# Editing an antibody against a C. elegans SCP domain protein

How does an antibody grip a surface made mostly of loops? This site on an SCP domain-containing protein from Caenorhabditis elegans mixes exposed backbone with hydrophobic side chains and charges of both signs. A binder has to cover the oily patches while finding partners for the polar groups it takes away from water.

Target sequence: MHIYIVLLGLFFVSVEASYEVSETEKNDLLMRYNHLREDVAKALFISNMHELTFDRMLIDRVSIMSCHEYENYISEIPEDMELLQSKLQGVTLTIPVDGYGVVLNLYNAYPPQTKLGCIHSKCKGSFQCILGPEEKLSSSGFVEGMPASNCTASTGLMCKPSVTAKGTLFTIILSIIHFI

Starting antibody Fv: VH: QVQLQQSDAELVKPGASVKISCKASGYDITEHSMHWAKQKPEQGLEWIGYINLLLGRIKYNEKFKGKATLTADKSSSTAYMQLNSLTSEDSAVYFCKRIPGDHWGQGTTLTVSS VL: DIQMTQSPASLSVSVGETVTITCRASENVKKGLAWYQQKQGKSPQLLVYAVDYLADGVPSRFSGSGSGTQYSLKINSLQSEDFGSYYCQHEYNGLETFGGGTRLEIK

Every structure here, and the effect of every edit, is inferred from computer predictions rather than measured. Numbering runs sequentially along each chain and follows no antibody scheme. Antibody residues are marked VH or VL, and all others belong to the target. Each design is built on the best one so far, the baseline, and compared with it.

## Design 1: VH S33G and VL Y92V

With VH S33G in CDR-H1 and VL Y92V in CDR-L3, predicted affinity is about the same. The serine's hydrogen bond to target E144 disappears, as do the tyrosine's hydrogen bond and packing with N150. New contacts elsewhere, including VH H32 against F45, may offset these losses. Neither edit is kept.

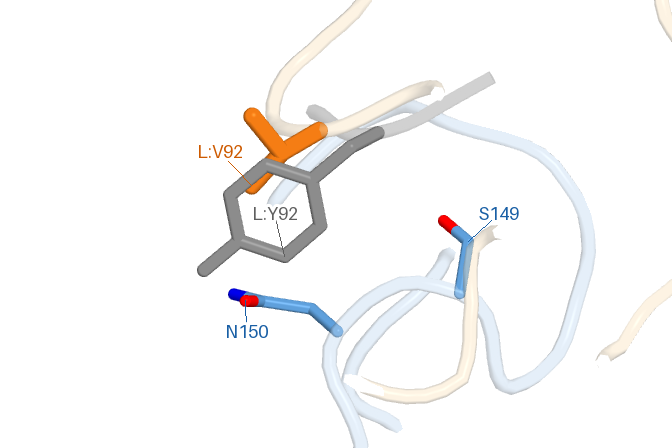
VL Y92V beside target S149 and N150, with the old side chain in gray, the new one in orange and target residues in blue. Only one of the repeated predictions is pictured each time, with dashes for its possible hydrogen bonds; only those that persist from model to model count as bonds in the text.

## Design 2: VH S33H

VH S33H leaves the modelled interface about as good as before. Histidine preserves the hydrogen bond to target E144 and lays its ring against F45 and E144. The added contact brings no clear benefit, so the baseline stands.

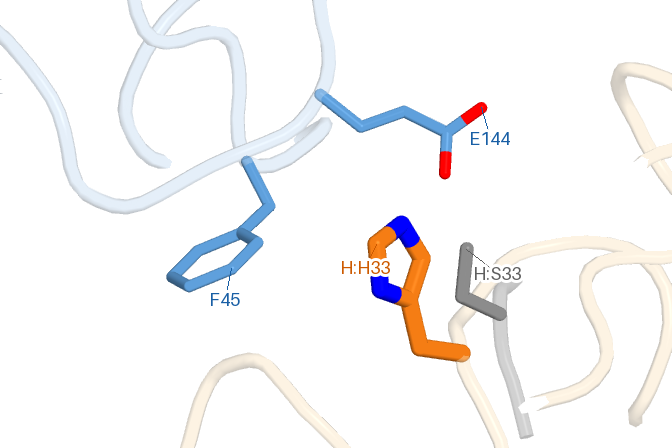
VH S33H with target F45 and E144.

## Design 3: VH D28E and VL E91Y

Combining VH D28E in CDR-H1 with VL E91Y in CDR-L3 makes predicted affinity fall sharply. In the baseline, VH D28 forms a salt bridge with target K87, while VL E91 rests on G145 and M146 and hydrogen-bonds to S149 and the M146 backbone. The variant cannot be placed reliably, so its contacts are unknown. Either edit could be responsible, and both are dropped.

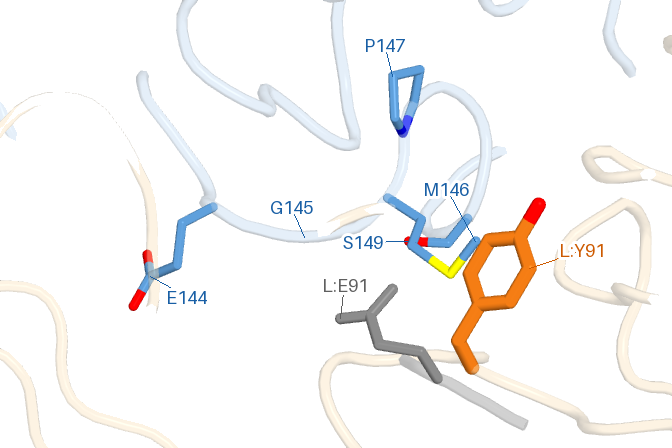
VL E91Y with target E144 to P147 and S149.

## Design 4: VH S33E and VL E91I

The antibody carrying VH S33E and VL E91I is predicted to bind far more weakly and is set aside. No dependable binding geometry emerges, but chemistry suggests two causes. Glutamate puts a negative charge where serine bonded to the negative target E144, and the isoleucine side chain cannot replace the hydrogen bonds of VL E91.

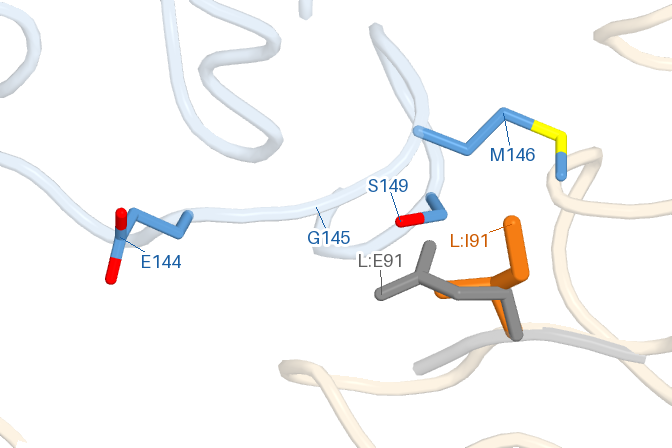
VL E91I, laid onto the baseline's pose, with target E144, G145, M146 and S149.

## Design 5: VL G94N

The modelled interface deteriorates with VL G94N, in CDR-L3. Glycine makes a backbone-to-backbone hydrogen bond with target E144, whereas asparagine only leans against that residue. Glycine's conformational freedom may be what lets the loop line up this bond, and it stays in the baseline.

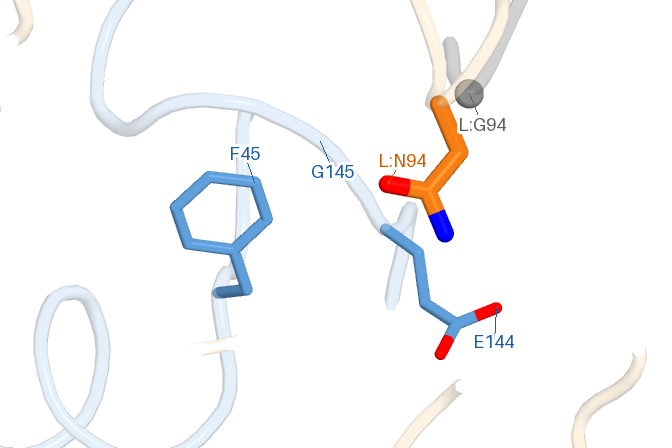
VL G94N near target F45, E144 and G145.

## Design 6: VH H32Y and VH P100G

When VH H32Y in CDR-H1 joins VH P100G in CDR-H3, predicted affinity rises. Histidine only grazes target A43, but the longer tyrosine hydrogen-bonds to its backbone and packs against F45 and K87. Glycine gives up proline's packing on L44 and F45, while neighbouring VH I99 gains contact with E144 and G145.

The tyrosine's reach, a more flexible CDR-H3, or both could explain the gain. The two edits go forward together as the new baseline.

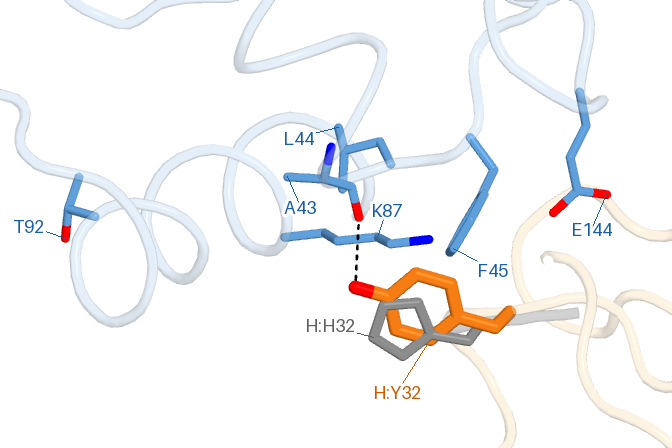
VH H32Y among target residues including A43, L44, F45 and K87.

## Design 7: VH E31L

VH E31L, in CDR-H1, makes little difference to predicted affinity. Leucine still lies against target K87, although the hydrogen bond from this position's backbone is lost. Packing may therefore matter more here than charge. The edit is not retained.

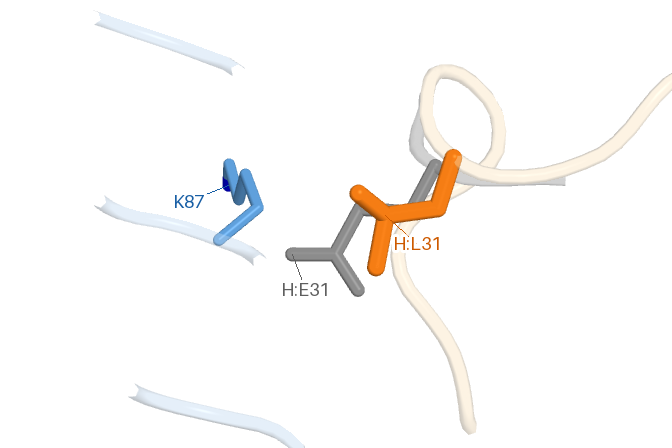
VH E31L next to target K87.

## Design 8: VH E31L and VL K31N

Pairing VH E31L with VL K31N in CDR-L1 gives a design predicted to bind more weakly. Leucine behaves as before. Asparagine keeps the backbone hydrogen bond to target C151 and adds a bond to S154, but loses lysine's packing against A148 and C151.

Because VH E31L alone is about neutral, the light-chain edit is the likelier cause, perhaps because lysine's long aliphatic stem covers this loop better. Neither edit goes forward.

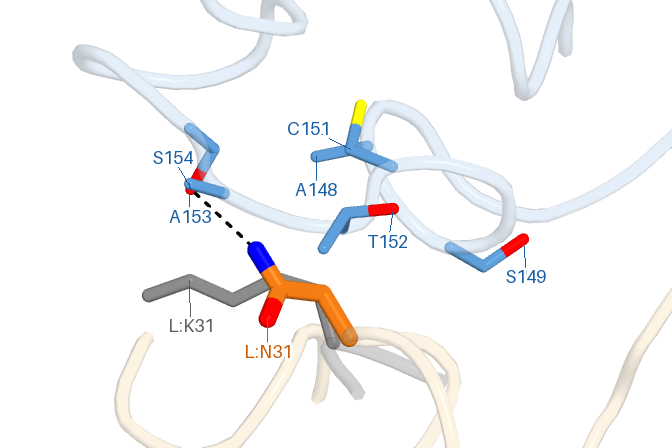
VL K31N with target A148, S149 and C151 to S154.

## Design 9: VH S33A

With VH S33A, the modelled interface improves. Alanine surrenders serine's hydrogen bond to target E144 and makes no lasting contact of its own. Relative to the baseline, however, CDR-H2 engages more: VH Y50 packs against E144 and hydrogen-bonds to it, and VH R57 bonds to the S139 backbone.

A small methyl group may support these nearby residues while leaving E144 to them, support that the glycine of design 1 could not offer. VH S33A joins the baseline.

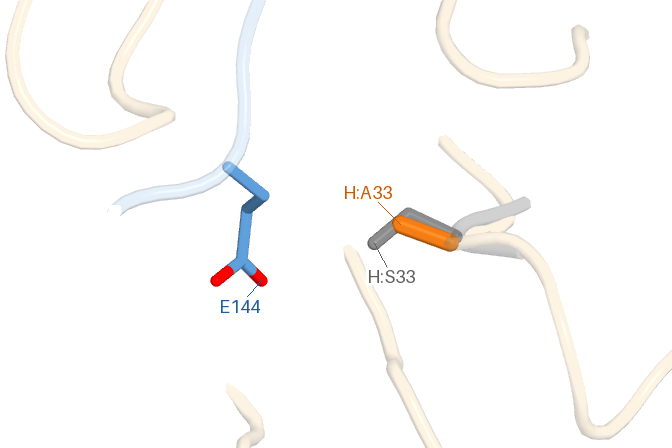
VH S33A beside target E144.

## Design 10: VH Y32I and VH I99L

Predicted affinity falls steeply with VH Y32I and VH I99L. Leucine in CDR-H3 touches the same target residues as before: F45, E144 and G145. Isoleucine in CDR-H1 still meets F45, but loses tyrosine's bond to the A43 backbone and its contact with K87. That points toward the missing tyrosine, although the pair does not isolate it. Both edits are discarded.

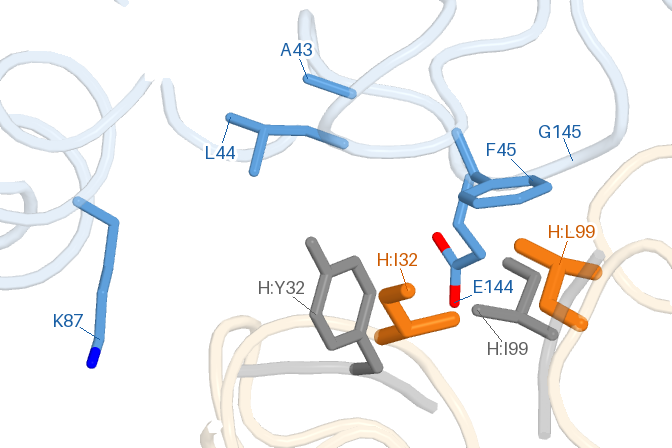
VH Y32I and VH I99L with target A43, L44, F45, K87, E144 and G145.

## Design 11: VH Y50R and VL A50F

After VH Y50R in CDR-H2 and VL A50F in CDR-L2, the modelled interface deteriorates severely, leaving no trustworthy pose. Arginine replaces a ring that both bonds to and covers target E144. Phenylalanine adds bulk where alanine just brushes P147, A148 and L157. Lost contacts and crowding are both plausible causes, and the baseline is unchanged.

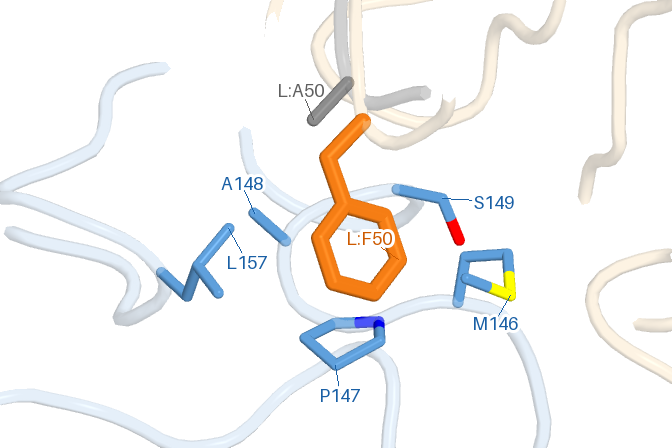
VL A50F, superimposed on the baseline's pose, with target M146 to S149 and L157.

## Design 12: VH E31D and VL Y53T

VH E31D together with VL Y53T, in CDR-L2, lowers predicted affinity. Aspartate trades a backbone hydrogen bond for a salt bridge with target K87. Threonine makes no stable contact, whereas tyrosine covered G156 and L157 and bonded to the G156 backbone. The new charge pair apparently cannot make up for the losses, and neither edit is kept.

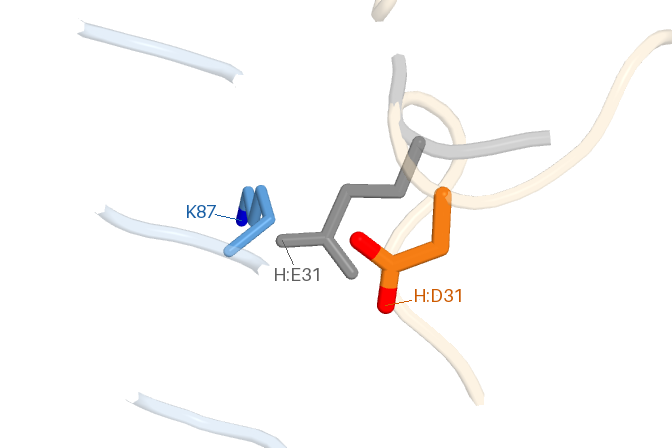
VH E31D next to target K87.

## Design 13: VL G32N and VL E91H

With VL G32N in CDR-L1 and VL E91H, the antibody is predicted to bind much more weakly. In the baseline, the glycine skims target S149, and the glutamate packs against G145 and S149 while bonding to the M146 backbone. The variant's placement is too uncertain to read, and it is rejected. As in designs 3 and 4, suspicion falls on losing VL E91, but a second edit clouds each case.

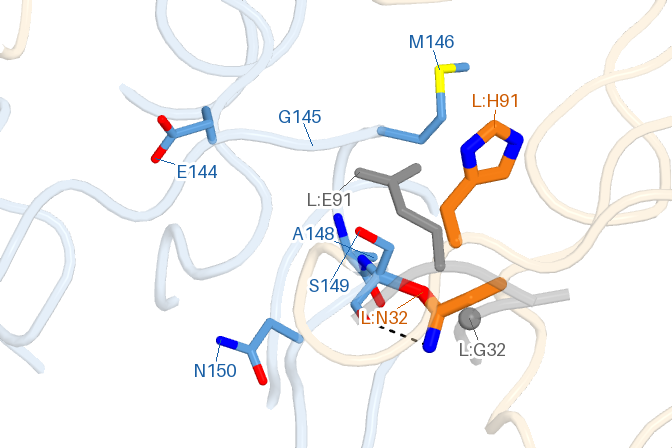
VL G32N and VL E91H with target E144 to M146 and A148 to N150.

## Design 14: VL Y49F and VL Y53D

The framework edit VL Y49F, combined with VL Y53D, brings a large fall in predicted affinity. Phenylalanine retains target M146 but loses P147 and L157. Aspartate scarcely reaches L157 and no longer holds G156. The two tyrosines seem to cover a largely nonpolar patch that a short, charged side chain suits poorly, and both stay.

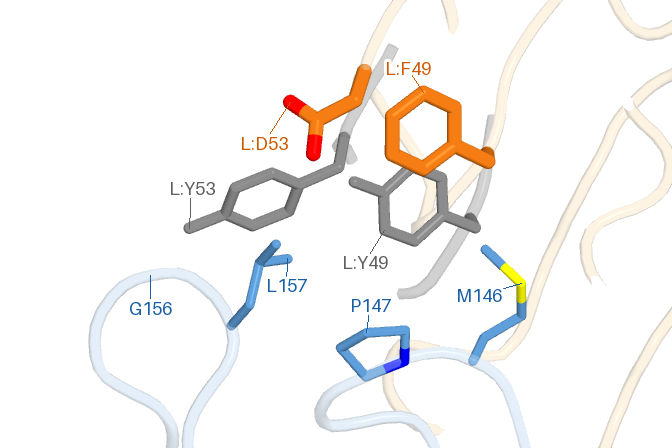
VL Y49F and VL Y53D with target M146, P147, G156 and L157.

## Design 15: VL Y53A

VL Y53A alone makes the modelled interface deteriorate greatly. Alanine loses the packing against target G156 and L157 along with the bond to the G156 backbone, and several VH contacts with K87 also disappear. This single edit isolates the tyrosine's importance, though it cannot separate ring from hydroxyl. The baseline keeps VL Y53.

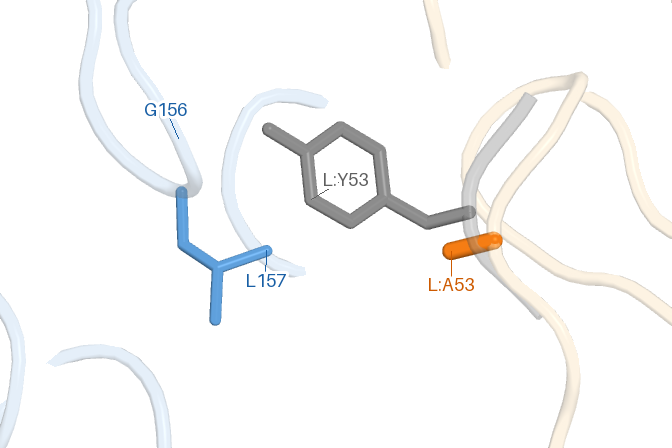
VL Y53A beside target G156 and L157.

## Design 16: VL Y92N

The VL Y92N variant is predicted to bind more weakly and is not adopted. Tyrosine rests against target N150, which asparagine hardly reaches, so a broad ring probably helps. Valine also loses this contact in design 1 with no net cost, but there the second edit or the different baseline may mask the effect.

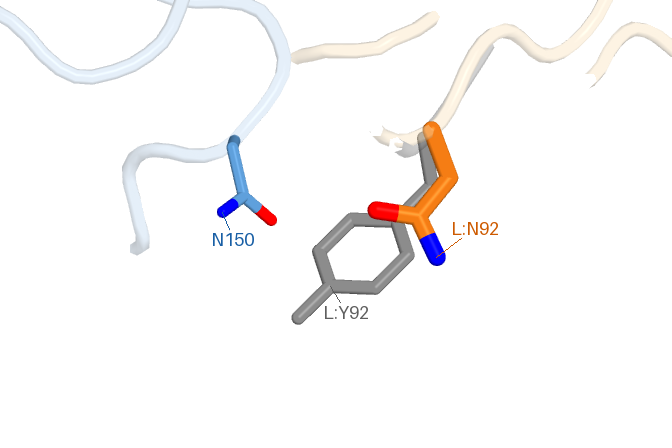
VL Y92N beside target N150.

## Design 17: VH G100Y

With VH G100Y, predicted affinity falls sharply. Glycine only brushes target F45 and M146, while tyrosine packs against F45, G145 and M146 and hydrogen-bonds to the backbone of the last two. These richer contacts do not explain the result. The bulky ring may strain the loop or displace its neighbours, since VH Y32 loses contact with K87. Glycine stays.

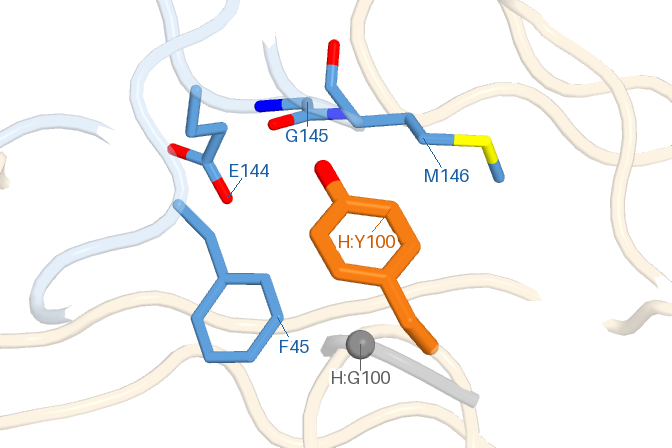
VH G100Y with target F45, E144, G145 and M146.

## The resulting antibody: VH H32Y, VH S33A and VH P100G

Design 9 is the best overall. It is predicted to bind far more tightly than the starting antibody, and its interface is modelled with moderate confidence.

Final sequence: VH: QVQLQQSDAELVKPGASVKISCKASGYDITEYAMHWAKQKPEQGLEWIGYINLLLGRIKYNEKFKGKATLTADKSSSTAYMQLNSLTSEDSAVYFCKRIGGDHWGQGTTLTVSS VL: DIQMTQSPASLSVSVGETVTITCRASENVKKGLAWYQQKQGKSPQLLVYAVDYLADGVPSRFSGSGSGTQYSLKINSLQSEDFGSYYCQHEYNGLETFGGGTRLEIK

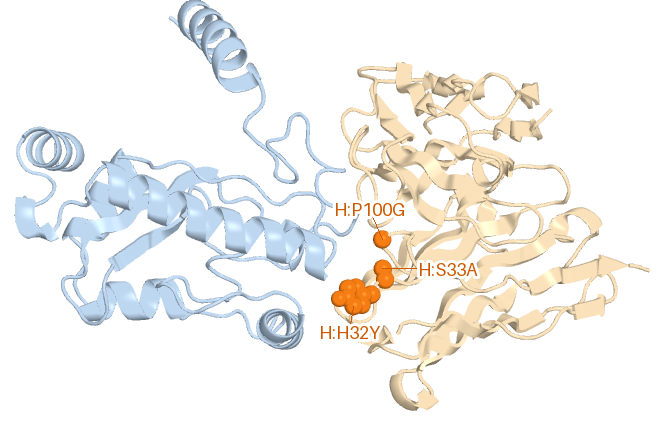
The whole final complex, with the target in pale blue, the antibody in pale orange and the side chains that differ from the start as orange spheres.

## What this target wants from a binder

On the light chain, the predictions favor tyrosines lying against the target's loops. The clearest case is VL Y53 on G156 and L157, followed by VL Y92 on N150, while VL Y49 covers M146, P147 and L157. They also favor glycine at VL 94. Paired edits suggest, less directly, keeping glutamate at VL 91 for the M146 backbone and a long lysine at VL 31 against A148.

On the heavy chain, the favored combination is tyrosine at VH 32, reaching A43, F45 and K87, with small residues nearby: alanine at VH 33 and glycine at VH 100. Polar groups on VH Y50, VH N52 and VH R57 hold target E144. VH L54 supplies hydrophobic contact with L83 and L84, and VH I99 does the same for F45.

The predictions argue against shrinking the contacting tyrosines, putting a bulky ring at VH 100 and, more tentatively, placing an acid at VH 33 beside E144. Extra contacts at one position are an unreliable guide, because a smaller side chain can fare better when its neighbours engage the target.